Student: An arginine sits in a loop at the binding site of this target, a bacterial metallothionein. How does the starting antibody Fv meet it?

Target: MDNIELESELTCPECGHQVVETMPVDRCQFYYECEGCGALLRPKPGDCCVFCSFGTVPCPPIQQARAEGREGGCCS

Starting design: VH: QVQLVQSGAEVKKPGASVKVSCKAFGYIFTWYPIHWVRQAPGQGLEWVGWINPRFGDTNYAQKFQGRVTMTRDTSISTAYMELSRLRSDDTAVYYCAREDGEEPYVYALGYWGQGTMVTVSS VL: DIQMTQSPSSVSASVGDRVTIACRASQSIRYYLNWYQQRPGKAPQLLIYAASTLQSGVPSRFSGSGSGTDFTLTINSLQPEDFATYYCQQSASLRWTFGGGTKLEIK

Backbone model:
Amino acid sequence: MDNIELESELTCPECGHQVVETMPVDRCQFYYECEGCGALLRPKPGDCCVFCSFGTVPCPPIQQARAEGREGGCCS
Amino acid sequence: QVQLVQSGAEVKKPGASVKVSCKAFGYIFTWYPIHWVRQAPGQGLEWVGWINPRFGDTNYAQKFQGRVTMTRDTSISTAYMELSRLRSDDTAVYYCAREDGEEPYVYALGYWGQGTMVTVSS
Amino acid sequence: DIQMTQSPSSVSASVGDRVTIACRASQSIRYYLNWYQQRPGKAPQLLIYAASTLQSGVPSRFSGSGSGTDFTLTINSLQPEDFATYYCQQSASLRWTFGGGTKLEIK
């Protein structure tokens, strides 16, 4: 593992609820139901996962892509 | 100027499959989900499903599970919807549409293709 | 899945009238409610998103209101070009659903 962080603190943009989640290592998570308010969260445009949009670190596939020098935005 | 251009009309027999294409212009194709919506003649709009073009993730309406497959080819910015085991009540105009993502948390379909008529008859 | 019920299914009104179309969700969808206008022979067009926000380029005679389960589209001072079918649609869940539509006939 090339220094891939597996935990991210997700902040709900609707209610502000915060929770530390262990992210999937091999996929970008597109949907997330907020534990605080029940809103069904989706990534901002250009982001492919909720952690890229609302987490403290991006999802593992994005971290891996950046470590390998691949270009651009969201998960490939 | 966002534009979605769909493939031409199709006439199919019951039991066949149809594959409709939707080519995207004027934006970064992998940034926005593509939805498919159909409308039978004289009827309302019916959501079929959507695809996240980045990873190819899909979500389908329950009535289409097992008969619809949505795919994409990111090298040509094109989304596809394939519907199998066609029945006469699948006769409809099929639209592709992109989410309007320029404003925060806008989960709505701001850009629509011109529609593709699929006719299923003996 | 979340069911969306529109009423009325059709309405006949005159130019200059005020028209109100209702949409009800089978469970709370918060403010994730959109309105579309479809003119005959054309693709639908987004009119209002997030229950009450007008899409860019939509005339101010259109307004949306409501939250939770009960929503309303209002057209003030009806114009000839407003002759169309209107659909509500929820985007609160994994599976999106449309209302059955309301056909607005002018005259």

Tutor: Target R42 forms a salt bridge with heavy-chain (HC) E99 and rests against HC Y107. HC W50 covers target F30 and Y31, while light-chain (LC) R30, Y31 and Y32 gather around target E14. Numbering is sequential along each chain, with no antibody scheme. All structures and outcomes here are computed predictions, and none has been confirmed by experiment.

Student: Is HC P33V + HC R54M + HC V106N a predicted improvement over the start?

Tutor: Yes, and it becomes the running best. HC R54 lay against target C48 and hydrogen-bonded to the C74 backbone; methionine instead lies along target G46, D47 and C48, a stretch that may suit a flexible, uncharged side chain. HC V33 meets target F30 as proline did, and HC 106 makes no lasting contact either way. The credit cannot be divided.

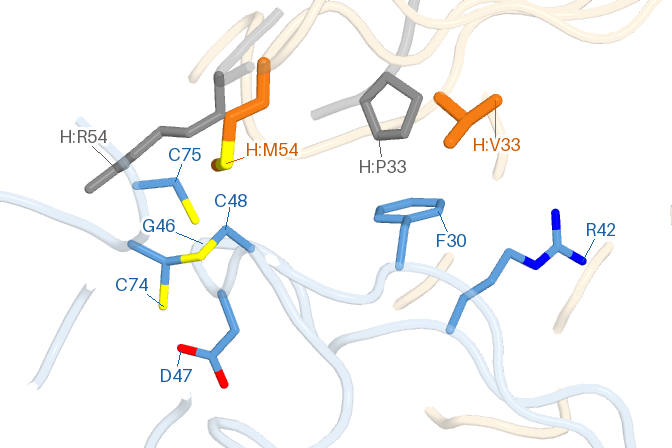
HC R54M and HC P33V near target F30, G46, D47 and C48, with old side chains gray, new ones orange and target residues blue. Dashes in these pictures mark polar contacts in a single prediction; the text follows the consensus of the predictions, so the two can differ.

Student: Would you expect HC V33Y + LC L94Y to give me a better binder?

Tutor: No, a worse one is expected. HC V33 sat against target F30, and LC L94 against target Y31 and L40. Tyrosines may crowd this hydrophobic patch, but the mutant has no reliable pose to confirm that.

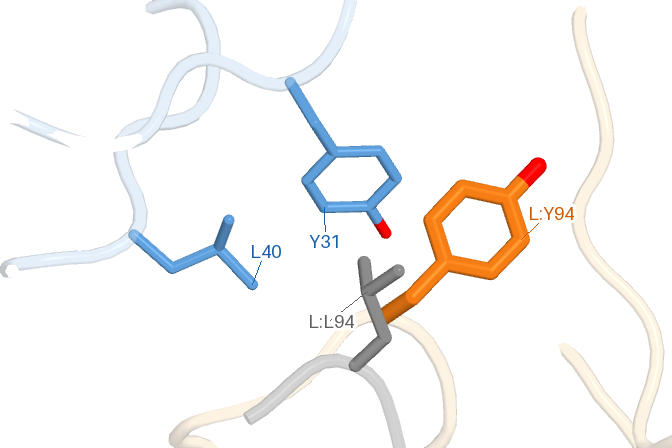
LC L94Y beside target Y31 and L40.

Student: Which way does predicted binding move with HC W50V + HC E99W?

Tutor: Sharply downward. The substitutions remove the HC W50 ring from target Y31 and the charge that paired with target R42. Either loss could matter, and the new arrangement is too uncertain to interpret.

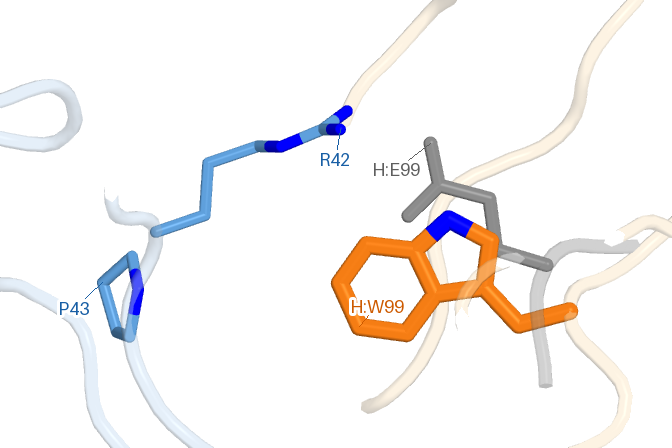
HC E99W laid onto the earlier design's pose, near target R42 and P43.

Student: What happens to predicted affinity with HC I34M + LC A92S + LC L94I?

Tutor: It holds steady, so none is carried forward. LC I94 keeps leucine's contact with target Y31 but loses L40. LC 92 only grazes target L40 as alanine or serine, and HC 34 has no stable target contact in either form.

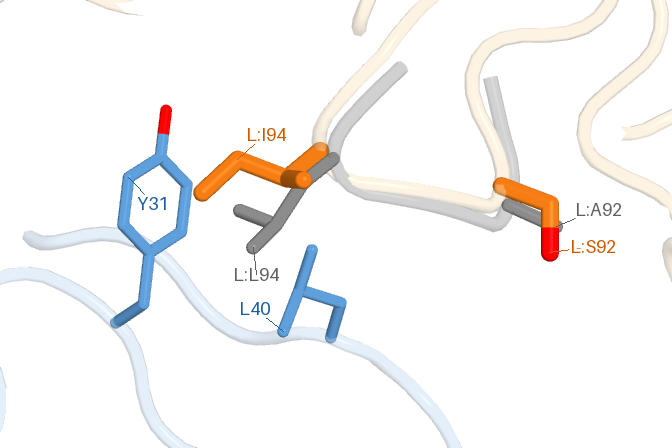
LC L94I and LC A92S with target Y31 and L40.

Student: Is HC Y32S + LC W96Y predicted to improve on the running best?

Tutor: No, it's a large step backward. HC Y32 rested on target P45, while LC W96 merely brushed target R42. Serine probably cannot replace an aromatic face against proline, though no dependable pose emerges and either substitution could be responsible.

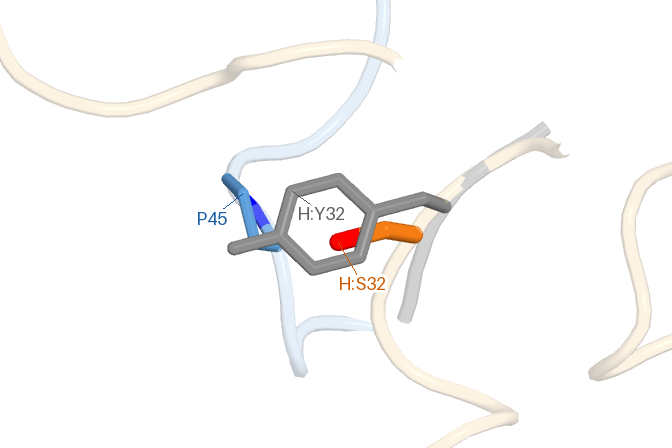
HC Y32S next to target P45.

Student: Would HC Y107L + LC L94I give a better predicted binder?

Tutor: Yes, a far better one, and both substitutions are kept. HC L107 still lies against target R42, without tyrosine's hydrogen bond to its backbone. LC I94 again keeps target Y31 and drops L40. Elsewhere, HC W50 gains a hydrogen bond to target Y31, and HC Y105 reaches target L41. Since LC L94I appeared in a neutral mutant, I suspect leucine's fit at HC 107 matters more.

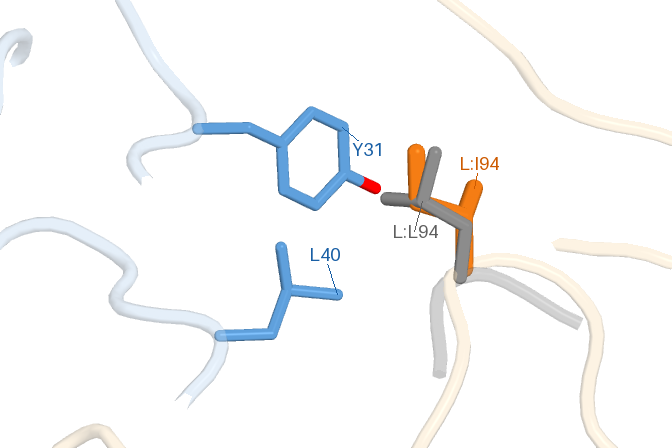
LC L94I alongside target Y31 and L40.

Student: In which direction does HC M54N + LC Y32F take modelled binding?

Tutor: Neither, so the running best stands. Asparagine leaves target G46 and D47 and only skims C48 and C74. LC F32 stays on target A39 but lacks the hydroxyl that bonded to E14. The pose also shifts: among other changes, HC H35 replaces HC W50 in bonding to target Y31, and the HC W31 backbone bonds to target R42. Such gains may offset the losses.

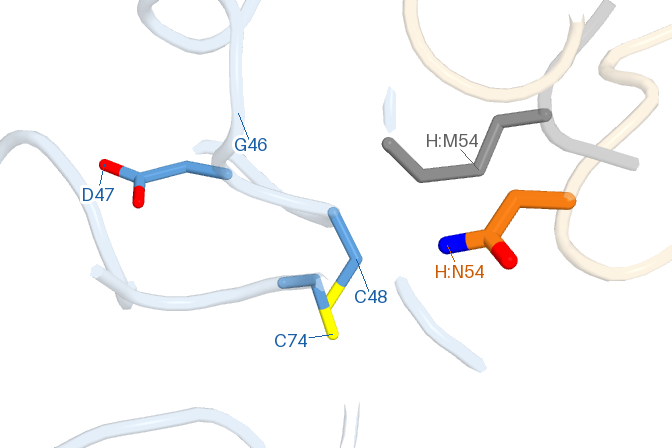
HC M54N with target G46, D47, C48 and C74.

Student: How does predicted affinity respond to HC N52D + LC Y31H?

Tutor: It falls. LC Y31 pressed against target E14 and hydrogen-bonded to it, whereas the shorter histidine hardly reaches. HC D52 stays on target F30, but HC V33 loses that contact. Both the missing bond and a new charge beside a hydrophobic ring are plausible costs.

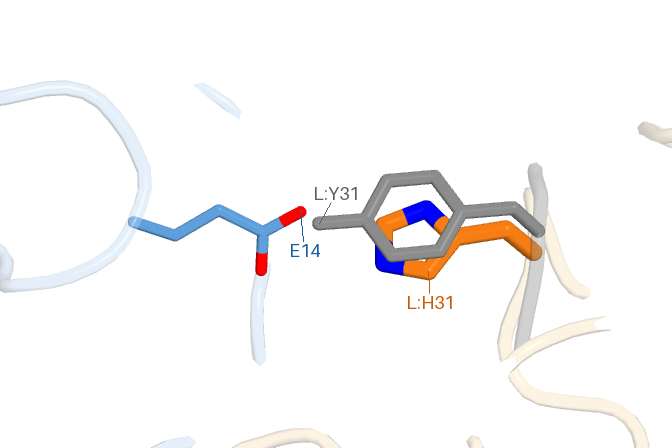
LC Y31H beside target E14.

Student: Is HC W50R + HC F55Y + LC Y31L an improvement in the predictions?

Tutor: No, it's a major setback, with no trustworthy pose. HC W50 covered target F30 and Y31, HC F55 touched target C48 and C74, and LC Y31 bonded to target E14. Leucine cannot make that bond, and arginine may be a poor substitute for tryptophan's broad ring.

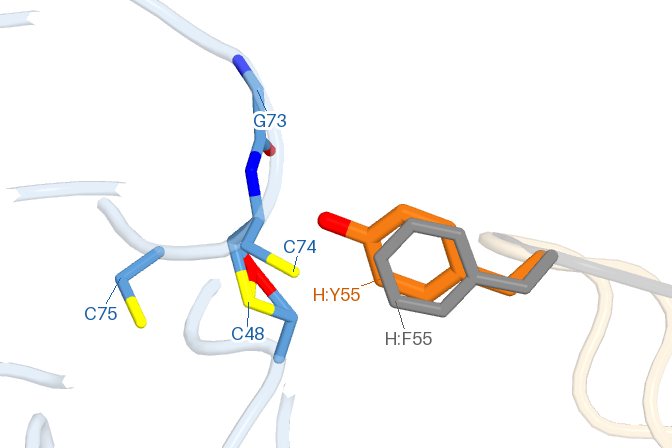
HC F55Y laid onto the earlier design's pose, near target C48, C74 and C75.

Student: Should I expect a better binder from HC D57E + LC I94L + LC W96Y?

Tutor: No, expect a worse one. LC L94 regains target L40, HC E57 brushes target Y31 as well as F30, and LC 96 remains at the fringe of target R42. HC F55 even picks up target F30, so the contacts don't explain the decline.

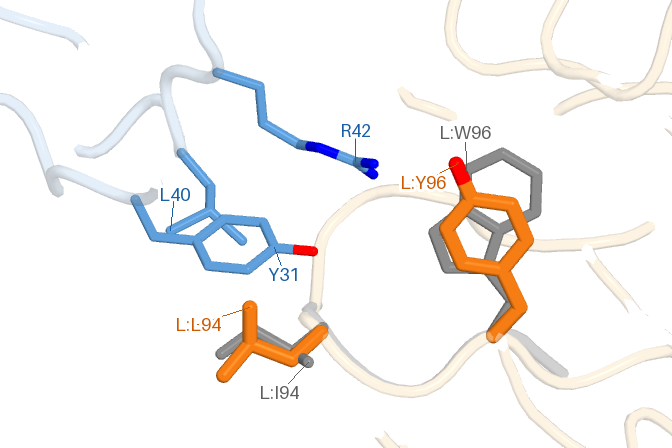
LC I94L and LC W96Y with target Y31, L40 and R42.

Student: Where does computed binding go with HC F55I + HC L107Y?

Tutor: Downward. HC F55 sat against target C48 and C74, while isoleucine only grazes C74 and C75. Tyrosine at HC 107 contacts target R42 as leucine did, without recovering its earlier backbone bond. This mutant alone cannot separate the effects.

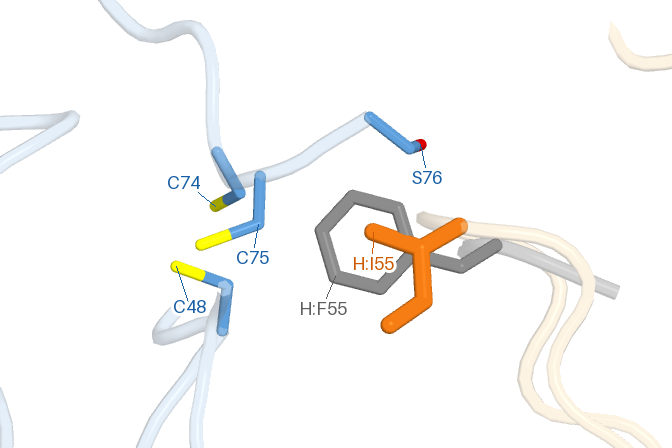
HC F55I near target C48, C74, C75 and S76.

Student: What does LC Y31D + LC S93T do to predicted affinity?

Tutor: It lowers it. Aspartate loses the hydrogen bond and packing that LC Y31 had with target E14, and the like charges may repel. LC 93 stays marginal to target L40, making the aspartate the likelier cause.

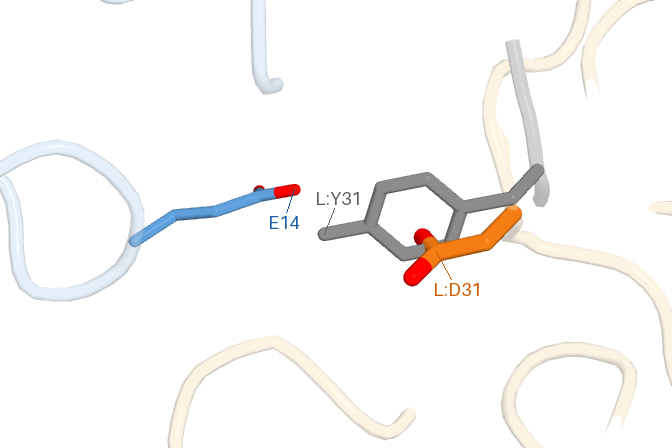
LC Y31D with target E14.

Student: Is HC F55I + HC L107F predicted to beat the running best?

Tutor: No, it's on par and isn't kept. HC I55 trades phenylalanine's packing for glancing contact with target C28 and C74, and HC F107 stays on target R42. The worse HC F55I + HC L107Y mutant differs only by a hydroxyl, which suggests that HC 107 prefers a wholly nonpolar side chain.

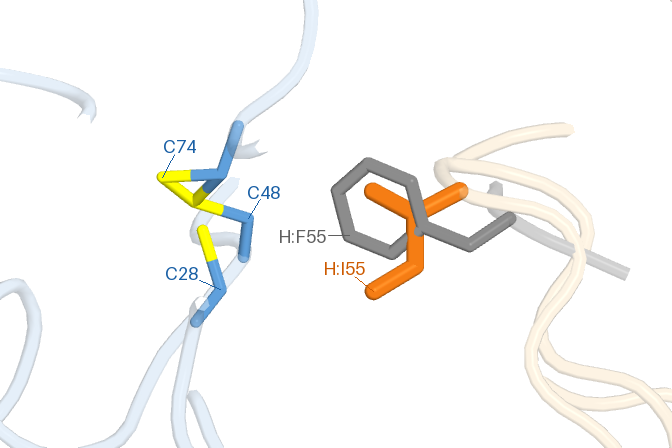
HC F55I among target C28, C48 and C74.

Student: Would ordering HC W50F + HC P104F get me a better predicted binder?

Tutor: No, a worse one. HC F50 keeps touching target Y31 but loses F30, and it has no ring NH for the hydrogen bond. HC 104 moves from target F54 to P13 and E14. Replacing proline may also loosen that binder loop.

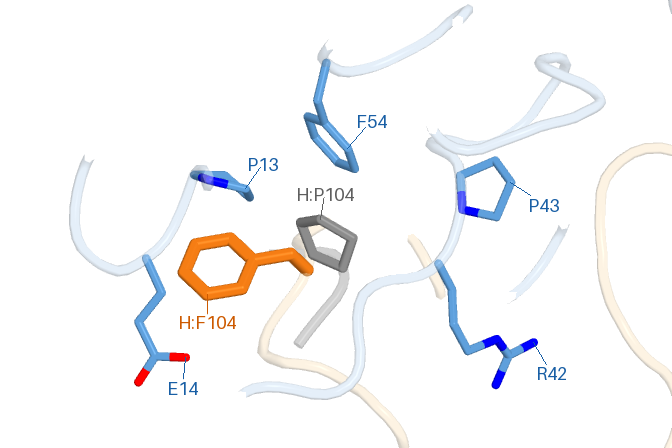
HC P104F near target P13, E14, R42 and F54.

Student: Which way does HC L107W + LC R30M + LC S93F send predicted binding?

Tutor: Steeply downward, leaving the pose unresolved. LC R30 formed a salt bridge with target E14 and bonded to the C37 backbone, which methionine's side chain cannot do. The added bulk at HC 107, formerly on target R42, or at LC 93, near target L40, could also interfere.

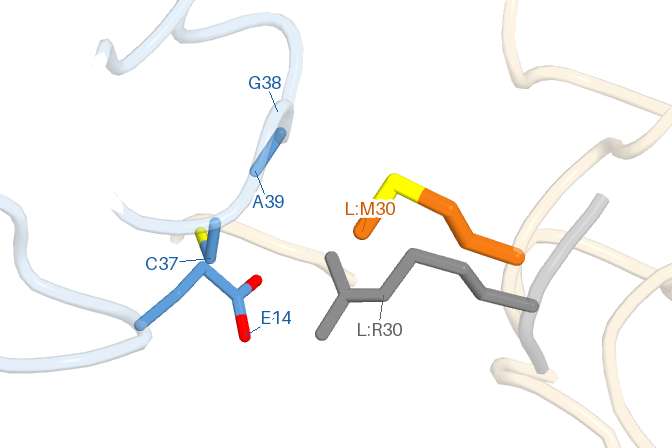
LC R30M with target E14, C37, G38 and A39.

Student: How does predicted affinity change with HC Y32F + HC L107D + LC R30W?

Tutor: It drops a long way, and the new contacts cannot be read with confidence. HC 32 retains a ring like the one that met target P45, but LC 30 loses its charge opposite target E14. Aspartate might seem a natural partner for target R42, yet it offers little of leucine's nonpolar surface, which may count for more there.

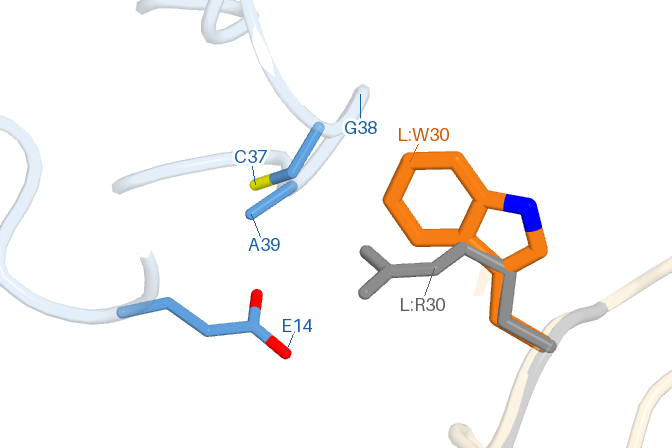
LC R30W laid onto the earlier design's pose, near target E14 and C37.

Student: Is HC F55G + LC W96A a predicted improvement over the running best?

Tutor: Yes, and both are carried forward. Glycine gives up target C48 and C74, just brushing C75, and alanine loses the faint touch on target R42. Meanwhile HC M54 reaches target C75, and the HC W31 backbone bonds to target R42. HC E99 leaves its salt bridge and replaces HC W50 in bonding to target Y31, while HC Y105 loses target P13. Removing bulk may let the interface resettle, though neither substitution is tested alone.

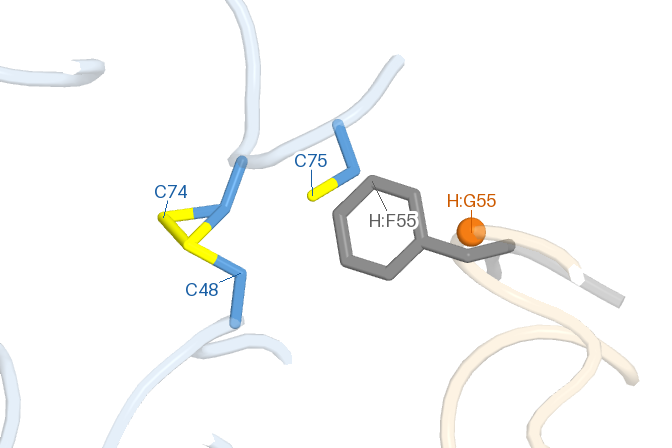
HC F55G beside target C48, C74 and C75.

Student: Would you expect HC M54I + HC L107I to make a better binder?

Tutor: No, a worse one is predicted. HC M54 spanned target G46, D47, C48 and C75, but isoleucine holds only C48. HC I107 matches leucine's contacts with target Y31, L40 and R42, so the shorter reach at HC 54 seems the likelier cost. The HC E99 salt bridge and HC Y105 contact with target P13 return without rescuing it.

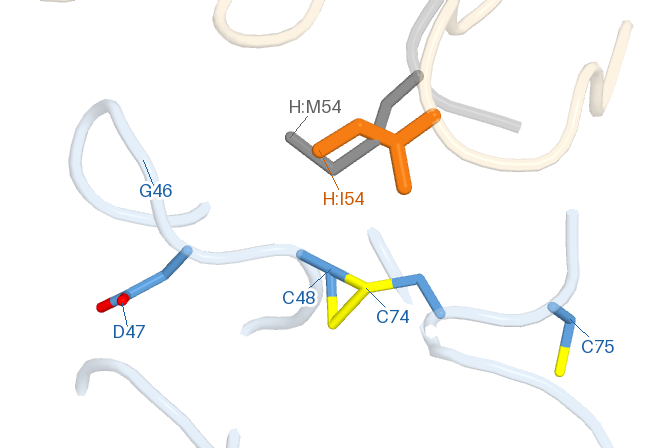
HC M54I with target G46, D47, C48 and C75.

Student: Which design comes out best overall?

Tutor: The one carrying HC P33V + HC R54M + HC F55G + HC V106N + HC Y107L + LC L94I + LC W96A. Its predicted binding is far better than the start's, with moderate confidence in the interface.

Final design: VH: QVQLVQSGAEVKKPGASVKVSCKAFGYIFTWYVIHWVRQAPGQGLEWVGWINPMGGDTNYAQKFQGRVTMTRDTSISTAYMELSRLRSDDTAVYYCAREDGEEPYNLALGYWGQGTMVTVSS VL: DIQMTQSPSSVSASVGDRVTIACRASQSIRYYLNWYQQRPGKAPQLLIYAASTLQSGVPSRFSGSGSGTDFTLTINSLQPEDFATYYCQQSASIRATFGGGTKLEIK

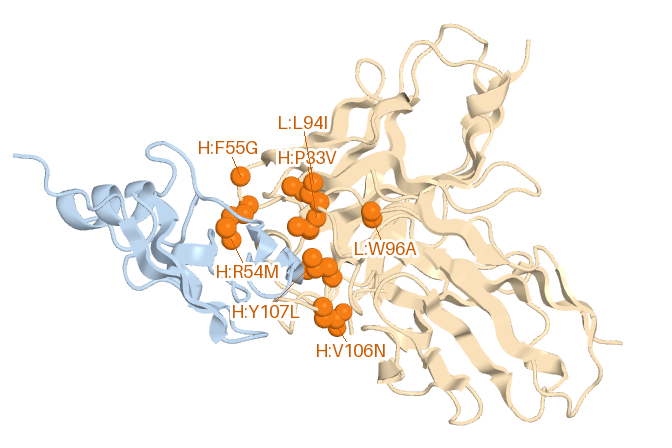
The whole final complex, with the target pale blue, the binder pale orange and side chains that differ from the start as orange spheres.

Student: What does this target want from a binder?

Tutor: The predictions favor a nonpolar side chain against target R42, with leucine at HC 107 and phenylalanine apparently tolerated. They favor a long, flexible methionine at HC 54 along target G46 to C48. Around target F30 and Y31, they support HC W50 with compact, uncharged HC V33, HC N52 and LC I94, plus HC E99 as a hydrogen-bond partner. LC Y31 and LC R30 supply donors for target E14 and the C37 backbone, HC Y32 offers a ring to target P45, and HC P104 fits against target P13 and F54. Small residues at HC 55 and LC 96 are favored as a pair.

They disfavor mutants that replace HC W50, LC R30 or LC Y31, put tyrosines at HC 33 and LC 94, or place tyrosine, tryptophan or aspartate at HC 107. Because the substitutions come in groups, most of these preferences remain inferences about the individual positions.